Interviewer: The target is the bacterial thiamine biosynthesis protein ThiS: MLNISVNNQEFSVAEDCNLVQLILAAGFADQRIALAVNGEFVPKAQYSTTQLSQRDRVDIVKPIGGG

The starting antibody Fv, numbered sequentially along each chain, is: VH: EVQLVQSGGDLVQPGGSLRLSCAVSGFTVSDYDITWVRQAPGRGLEWVSLIFASGYTFYADSVKGRFTISRDNSKNTLYLQMNSLRVEDTAVYYCARGGQSSSGRSGLDYWGQGTLVTVSS VL: DIQMTQSPSALSASVGDRVTITCQASQDVRKYLNWYQQKPGKAPKLLIYDASNLQTGVPSRFSGGGSGTDFTFTISSLQPEDIATYYCHQDDDLPYTFGQGTKVELK

Modelled complex:
Amino acid sequence: MLNISVNNQEFSVAEDCNLVQLILAAGFADQRIALAVNGEFVPKAQYSTTQLSQRDRVDIVKPIGGG
Amino acid sequence: EVQLVQSGGDLVQPGGSLRLSCAVSGFTVSDYDITWVRQAPGRGLEWVSLIFASGYTFYADSVKGRFTISRDNSKNTLYLQMNSLRVEDTAVYYCARGGQSSSGRSGLDYWGQGTLVTVSS
Amino acid sequence: DIQMTQSPSALSASVGDRVTITCQASQDVRKYLNWYQQKPGKAPKLLIYDASNLQTGVPSRFSGGGSGTDFTFTISSLQPEDIATYYCHQDDDLPYTFGQGTKVELK
């Protein structure tokens, strides 16, 4: 199990988890989002090939226009 | 009435610094995603930088490490700090407001008037 | 990065002509494709958002269509004030990107 953070909250995921699987597990499937791993934004085309490492910091941001 | 009023454009030497301002009215600067877009003379539009309403920022590779987007909520103003300027940074710079809604509307619906930055010896 | 390719790069048309511009994305951008009009010395103006939605205050002769990778923009009856450069723009995935532009001139 990998221990990571998603939006500053702790998550535990399988050691072979990619970003598609993480997005689903974190409840962001089918949403318009931007995602960064350790401060580097990841393009959607790379989600299925981007593997997580122990203690990775993931930030998921939804583009929004108002409060 | 939504307005974005820009200032801070100038002629600078390569390696120099400049700060662009975008004062907004008719909405709160921190409630929207705000984008910088530039256009070199006679060229097309190039996306430069974005600050999300949440405060996260993102930069085009061509400016990353040299430019910093920020906002001052007390002045309702967006900034672009440009350091280590190069001749290829010469362009009209626009600030633009991102689209609205968690349901996925997109587009840059309001734009500033543009400000010219010229980087030349 | 998602590359946006517009066709044609330029065109000439007469008042009253139907004008069609296409935009092709190198990857699926779903519906998040927008169209802008830019006149010389002016900021771009949003005409169409999310592929097919007309922005408030934009004349109904402008329309858009498509999804995924293939999009169209149409002026049903060209007016003299429509002489401008038109850009498509995707904001589905960062970095957001523009097409190279299509210059529309009066014949």

Where do they meet?

Designer: The heavy chain covers the target's strand residues Ala34, Asp59 and Val61, loop residues Glu40 and Phe41, and the tail, which runs from Pro63 and Ile64 into Gly65, Gly66 and Gly67. The light chain meets the target's Arg32, Pro43 and Lys44, largely through aspartates. All structures and outcomes here are computed, not measured, and real binding may differ.

Interviewer: Rate heavy-chain glutamine 100 to glutamate: helps, hurts, or neutral?

Designer: Neutral, by prediction. In CDR-H3, glutamine grazes the target's Gly65 and Gly66, and glutamate only Gly65, while heavy-chain Ser101 gains contact with target Ile64. So loosely engaged a position seems indifferent to the charge. The starting design remains the baseline.

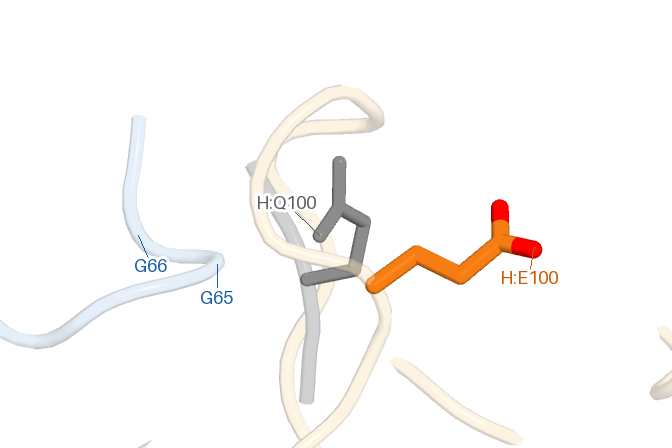
Heavy-chain glutamine 100 to glutamate near target Gly65 and Gly66, with the old side chain gray, the new orange and the target blue. Only one of the repeated predictions is pictured each time, with dashes for its possible hydrogen bonds; some don't hold up in repeat predictions, and the text doesn't count them.

Interviewer: Is heavy-chain glycine 99 to serine, with light-chain aspartate 92 to proline, worth it?

Designer: Probably not; binding is predicted to fall sharply. Gly99 only brushes the target's Gly65, but Asp92 in CDR-L3 forms a salt bridge with target Lys44. The candidate has no reliable pose. Proline removes the charge and constrains the backbone, though either substitution could be responsible.

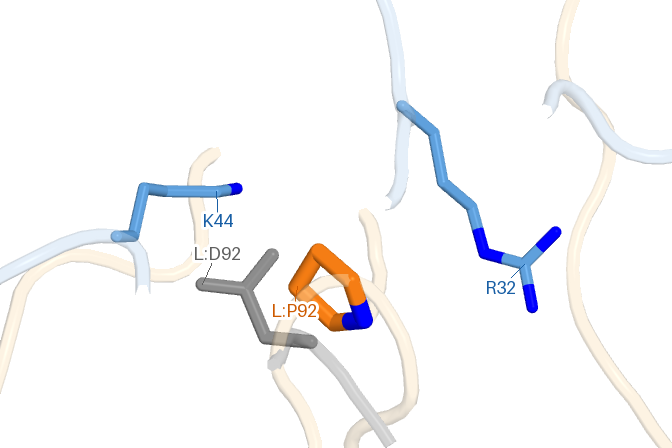
Light-chain aspartate 92 to proline, with target Arg32 and Lys44.

Interviewer: Does heavy-chain phenylalanine 52 to tyrosine make a better binder?

Designer: No, a worse one is predicted. Phe52 in CDR-H2 rests against the target's Ala34, Val61 and Pro63, and with tyrosine the complex cannot be placed confidently. That nonpolar patch may have no room or partner for a hydroxyl.

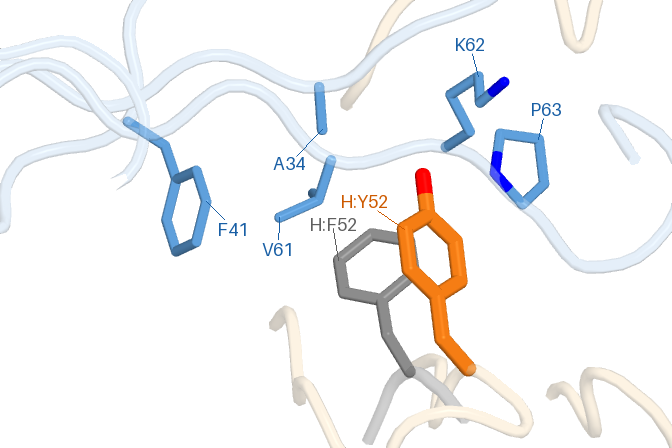
Heavy-chain phenylalanine 52 to tyrosine, with target Ala34, Phe41, Val61 and Pro63.

Interviewer: Tighter or looser binding after heavy-chain arginine 105 to isoleucine?

Designer: Tighter, in the model. The CDR-H3 arginine just skims the target's Arg32, a like charge. Isoleucine packs against target Pro63 and hydrogen-bonds to Arg32 through its backbone. Light-chain Asp50 gains a salt bridge to Arg32, while light-chain Asp91 loses its backbone bond there. Trading likely repulsion for nonpolar contact plausibly explains the gain. This becomes the baseline.

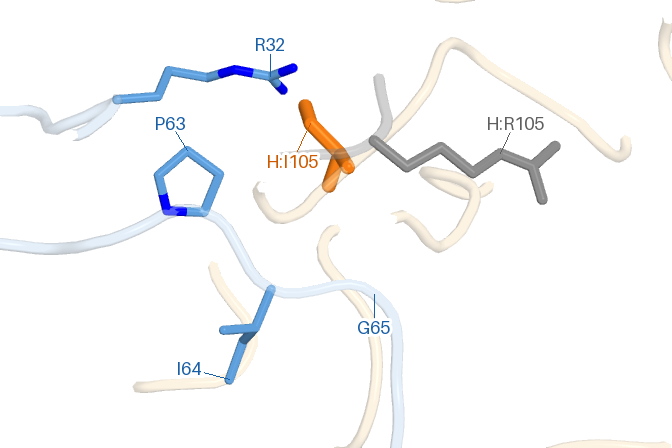
Heavy-chain arginine 105 to isoleucine, the old binder overlaid on the new pose, with target Arg32, Pro63, Ile64 and Gly65.

Interviewer: How does predicted affinity change with heavy-chain glycine 99 to methionine and light-chain aspartate 92 to tyrosine?

Designer: Predicted affinity rises. Position 99, previously without steady contact, makes a backbone-to-backbone hydrogen bond with target Gly65. Tyr92 replaces the salt bridge to target Lys44 with packing and a backbone hydrogen bond. The pose shifts: heavy-chain Asp33 bonds to the target backbone at Gly65, and heavy-chain Thr35 and Trp47 at Gly67. Heavy-chain Lys64 loses its bridge to target Glu40, and heavy-chain Gln100 releases the glycines. Neither substitution can be credited alone, and both carry forward.

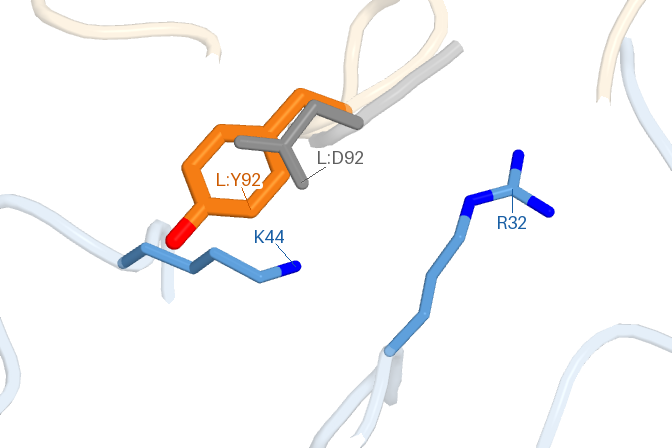
Light-chain aspartate 92 to tyrosine, with target Arg32 and Lys44.

Interviewer: Does heavy-chain glutamine 100 to glutamate undermine what this baseline does well?

Designer: Yes, it is predicted to weaken binding. Glutamine now lies against the target's Ile64, whereas glutamate holds no steady contact, and the new tail bonds from heavy-chain Asp33, Thr35 and Trp47 disappear. A charge may be less welcome beside that nonpolar side chain. The baseline stays.

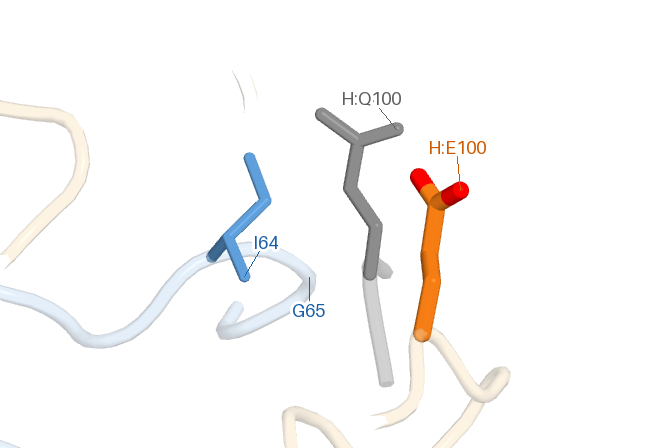
Heavy-chain glutamine 100 to glutamate, with target Ile64 and Gly65.

Interviewer: Does heavy-chain serine 106 to histidine help, hurt, or neither?

Designer: It hurts the predicted binding badly. This CDR-H3 serine lightly touches the target's Arg32, Gly65 and Gly66; histidine reaches only Arg32. The pose moves and the same tail bonds go, although heavy-chain Lys64 regains target Glu40. A ring may be too bulky so near the tail.

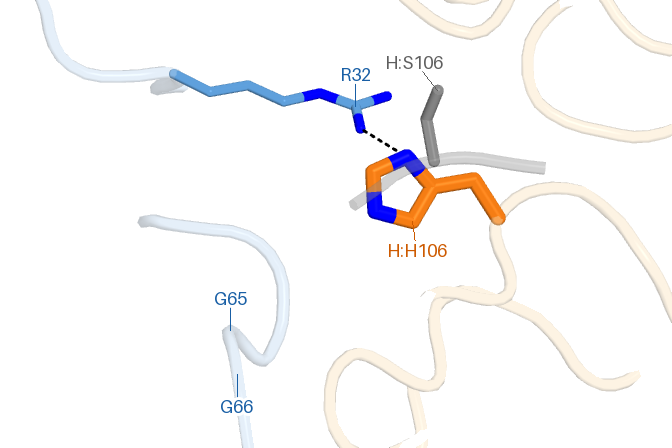
Heavy-chain serine 106 to histidine, with target Arg32, Gly65 and Gly66.

Interviewer: What about light-chain tyrosine 96 to tryptophan: worth making?

Designer: Probably not; a large loss of binding is expected. Tyr96 in CDR-L3 sits against the target's last residue, Gly67. With tryptophan no trustworthy pose emerges, perhaps because the larger ring crowds the tail's tip.

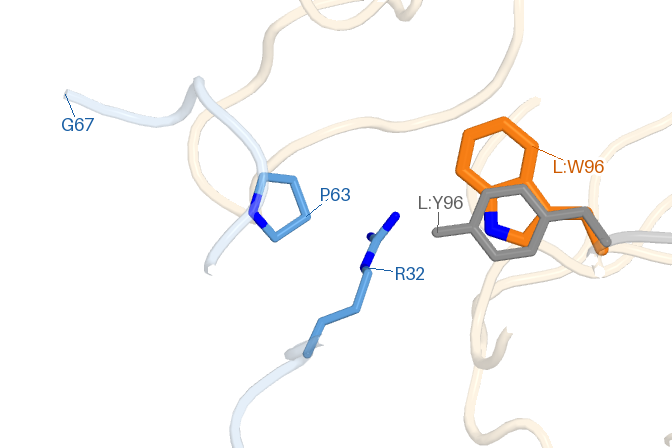
Light-chain tyrosine 96 to tryptophan, with target Arg32, Pro63 and Gly67.

Interviewer: Do heavy-chain phenylalanine 58 to leucine and light-chain tyrosine 92 to glutamine improve the binder?

Designer: No, it is predicted to be far worse. Leucine in CDR-H2 still contacts target Phe41, and glutamine keeps the backbone bond to target Lys44 but loses tyrosine's packing. In a shifted pose, heavy-chain Ile105 gains target Pro63 and light-chain Asp93 bonds to target Ala45, but those tail bonds break again. Either lost aromatic ring might matter.

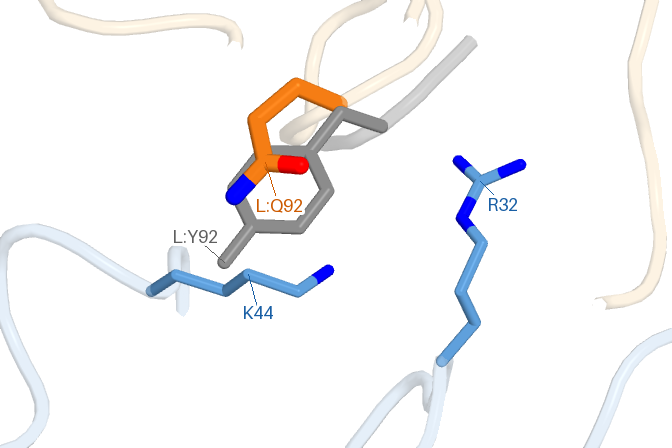
Light-chain tyrosine 92 to glutamine, with target Arg32 and Lys44.

Interviewer: Tighter or looser with heavy-chain aspartate 33 to glutamate and serine 101 to aspartate?

Designer: Looser, according to the prediction. Asp33 in CDR-H1 packs against the target's Pro63 and Ile64 and bonds to the backbone of Ile64 and Gly65; glutamate merely brushes Pro63. Position 101 loses its backbone bond with Ile64. The pose shifts, heavy-chain Thr35 and Trp47 release Gly67, and heavy-chain Ala53 leaves Ile64. Aspartate's shorter reach may suit the tail, though the substitutions aren't separated.

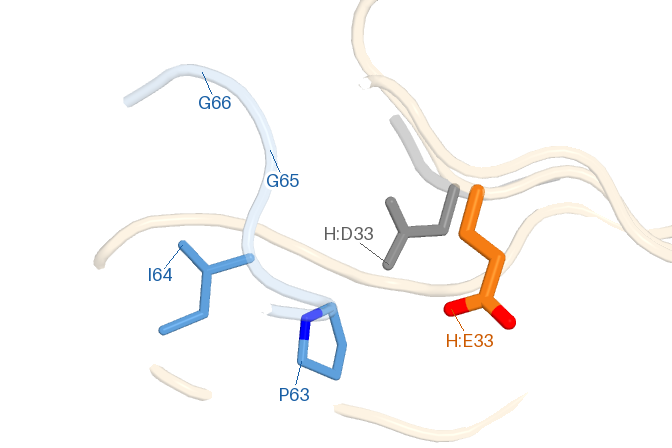
Heavy-chain aspartate 33 to glutamate, with target Pro63, Ile64, Gly65 and Gly66.

Interviewer: Describe the predicted affinity after heavy-chain tyrosine 32 to methionine and glycine 98 to phenylalanine.

Designer: Predicted affinity goes up. Tyr32 has no steady contact, and methionine only grazes target Ile64; position 98 loses its faint touch on target Gly65 and Gly66. The pose shifts, with heavy-chain Lys64 bridging to target Glu40, Gln100 meeting Gly65 and Ile105 meeting Pro63. The tail bonds from heavy-chain Asp33, Thr35 and Trp47 vanish here too, so they are evidently dispensable. The pair may act indirectly by reshaping the loops, and both enter the baseline.

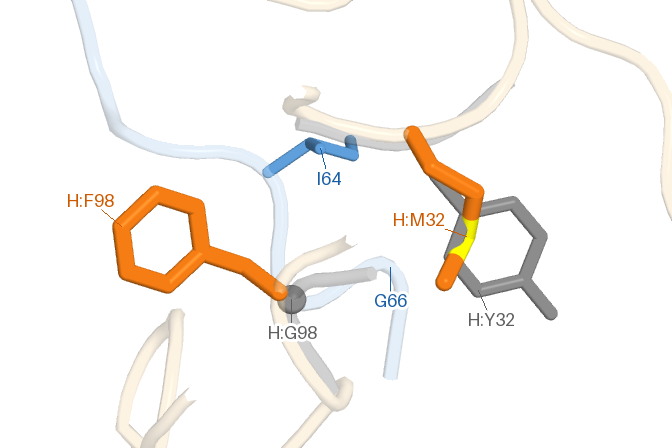
Heavy-chain tyrosine 32 to methionine and glycine 98 to phenylalanine, with target Ile64 and Gly66.

Interviewer: Do heavy-chain phenylalanine 52 to isoleucine and light-chain tyrosine 32 to glutamine undermine the baseline?

Designer: Yes, severely, in the prediction. Phe52 covers the target's Phe41, Val61 and Pro63, and Tyr32 in CDR-L1 lies against target Arg32. Without them there is no dependable pose. Flat rings suit both nonpolar patches and arginine's planar end, so either loss could be costly.

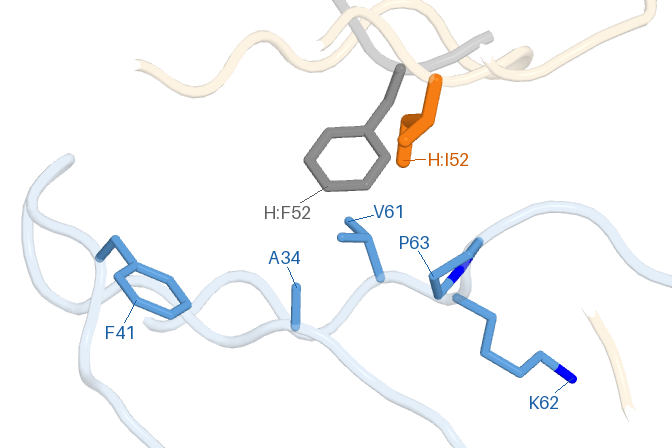
Heavy-chain phenylalanine 52 to isoleucine, with target Ala34, Phe41, Val61 and Pro63.

Interviewer: Rate heavy-chain glutamine 100 to histidine with light-chain leucine 94 to tryptophan.

Designer: It hurts, with a large predicted loss. Histidine keeps glutamine's contact with target Gly65 and adds packing and a hydrogen bond at target Ile64. Tryptophan in CDR-L3 meets target Phe41 as leucine does, and heavy-chain Phe52 gains target Ala34. These contacts don't explain the drop, and the baseline stands.

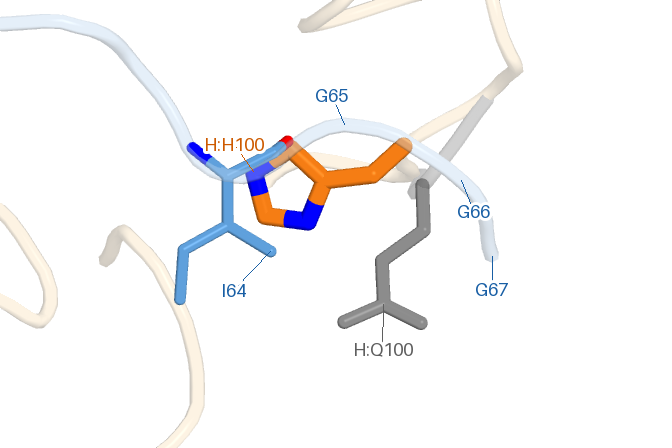
Heavy-chain glutamine 100 to histidine, with target Ile64, Gly65, Gly66 and Gly67.

Interviewer: Is heavy-chain tyrosine 56 to arginine worth it, alongside light-chain aspartate 91 to phenylalanine and aspartate 93 to phenylalanine?

Designer: Probably not; predicted binding drops steeply. Tyr56 in CDR-H2 packs against the target's Phe41, Asp59 and Val61 and hydrogen-bonds to Asp59. Asp91 forms a salt bridge with target Arg32, and Asp93 with target Lys44. The candidate has no credible pose. Removing partners for those positive charges is a likely cause, but the tyrosine may count too.

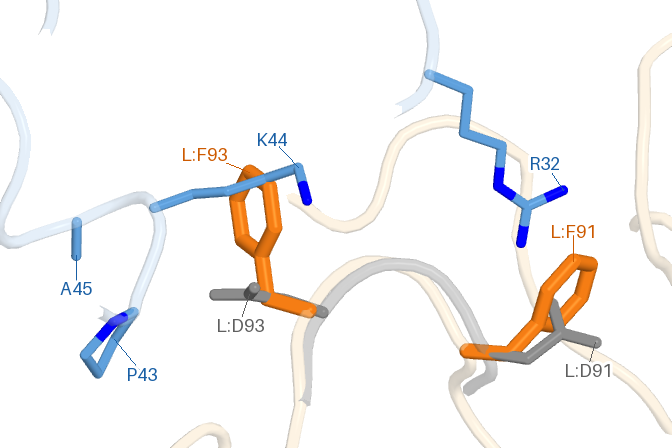
Light-chain aspartate 91 to phenylalanine and aspartate 93 to phenylalanine, overlaid on the earlier pose, with target Arg32, Pro43, Lys44 and Ala45.

Interviewer: Does heavy-chain aspartate 31 to isoleucine make a better binder?

Designer: Yes, by prediction it does. Either residue at this CDR-H1 position makes only glancing contact with target Ile64. However, heavy-chain Met32 now packs against Ile64, and heavy-chain Arg97 against target Gly66. The benefit looks indirect, perhaps from removing a charge near a nonpolar side chain. This is the new baseline.

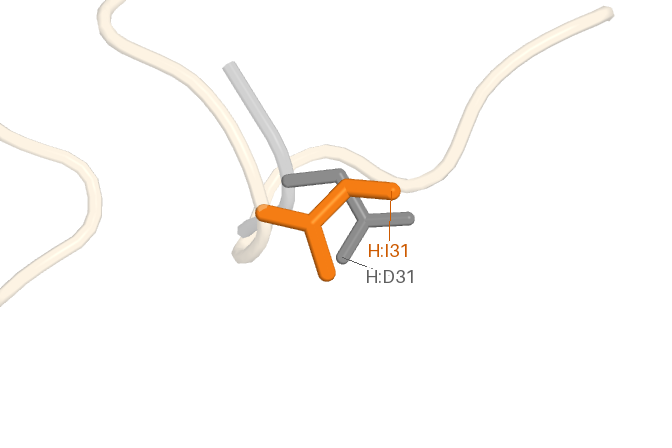
Heavy-chain aspartate 31 to isoleucine, with no target residue close enough to be drawn.

Interviewer: Tighter or looser after heavy-chain serine 54 to alanine and glutamine 100 to glutamate, plus light-chain aspartate 28 to valine?

Designer: Tighter, as modelled. Position 54 loses a slight contact with target Val61, and position 28 has no steady contact either way. Glu100 gives up glutamine's hydrogen bond to target Gly65, keeps the backbone bond with Gly66, and extends its packing to Gly67. Heavy-chain Arg97 gains a hydrogen bond to the target's Gly67, Gly104 to Gly65, and Ser103 to Arg32, while Met32 leaves Ile64. Glutamate's effect seems to depend on its surroundings, and it can't take sole credit here. All three carry forward.

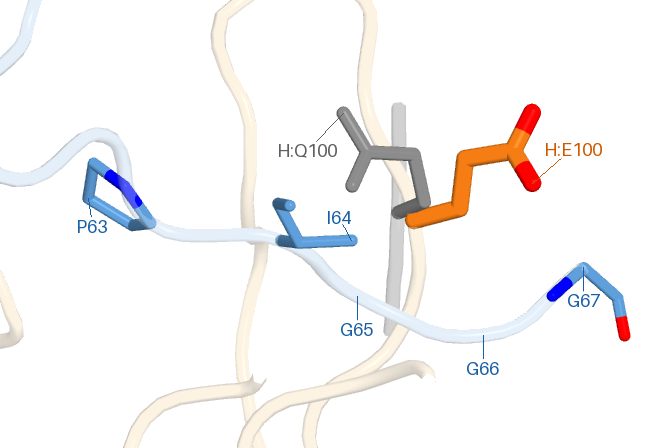
Heavy-chain glutamine 100 to glutamate, with target Pro63, Ile64, Gly65, Gly66 and Gly67.

Interviewer: What happens to predicted affinity with heavy-chain serine 103 to tyrosine?

Designer: Predicted affinity falls a long way. The CDR-H3 serine hydrogen-bonds to the target's Arg32, which tyrosine hardly reaches, and heavy-chain Arg97 and Glu100 lose target Gly67. The ring probably cannot put its hydroxyl where serine does and may disturb the loop.

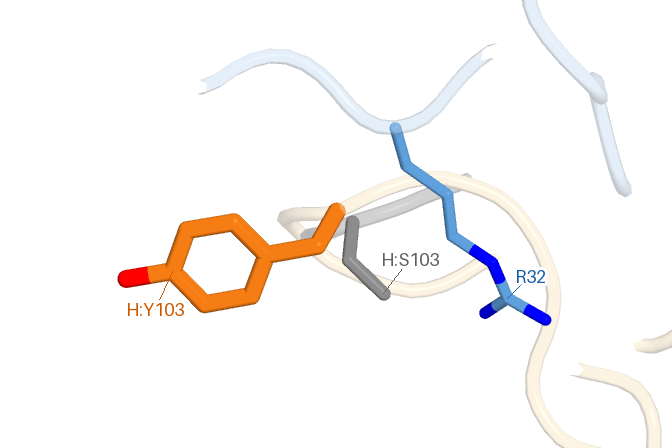
Heavy-chain serine 103 to tyrosine, with target Arg32.

Interviewer: Which design is best overall?

Designer: The baseline that keeps Ser103, with a confidently modelled interface and far better predicted binding than the start. It carries heavy-chain Ile31, Met32, Ala54, Phe98, Met99, Glu100 and Ile105, and light-chain Val28 and Tyr92.

Its sequence is: VH: EVQLVQSGGDLVQPGGSLRLSCAVSGFTVSIMDITWVRQAPGRGLEWVSLIFAAGYTFYADSVKGRFTISRDNSKNTLYLQMNSLRVEDTAVYYCARFMESSSGISGLDYWGQGTLVTVSS VL: DIQMTQSPSALSASVGDRVTITCQASQVVRKYLNWYQQKPGKAPKLLIYDASNLQTGVPSRFSGGGSGTDFTFTISSLQPEDIATYYCHQDYDLPYTFGQGTKVELK

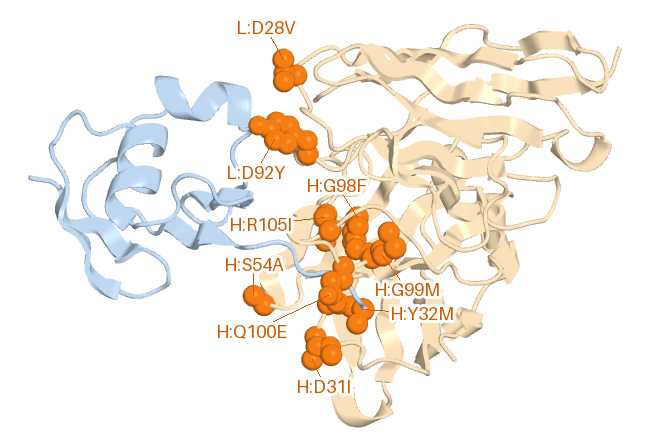
The final complex, target pale blue and binder pale orange, with side chains that differ from the start as orange spheres.

Interviewer: What does this target want from a binder?

Designer: The predictions favor aromatic heavy-chain Phe52, Tyr56 and Phe58 over the target's surface around Phe41 and Val61, with heavy-chain Lys64 opposite target Glu40. For the target's Arg32 and Lys44, they favor acidic light-chain Asp91 and Asp93, aromatic light-chain Tyr32 and Tyr92, and a small hydrogen-bonding heavy-chain Ser103.

Near the target's Pro63 and Ile64, they favor nonpolar heavy-chain Ile105 and Ile31 alongside the short, acidic Asp33. The tail's glycines have no side chains to grip, and heavy-chain Arg97, Phe98, Glu100 and Gly104 hold them through hydrogen bonds to their backbone.

The predictions argue against a positive charge at heavy-chain 105, a hydroxyl on heavy-chain Phe52, and extra bulk at heavy-chain 103 or 106 or light-chain 96.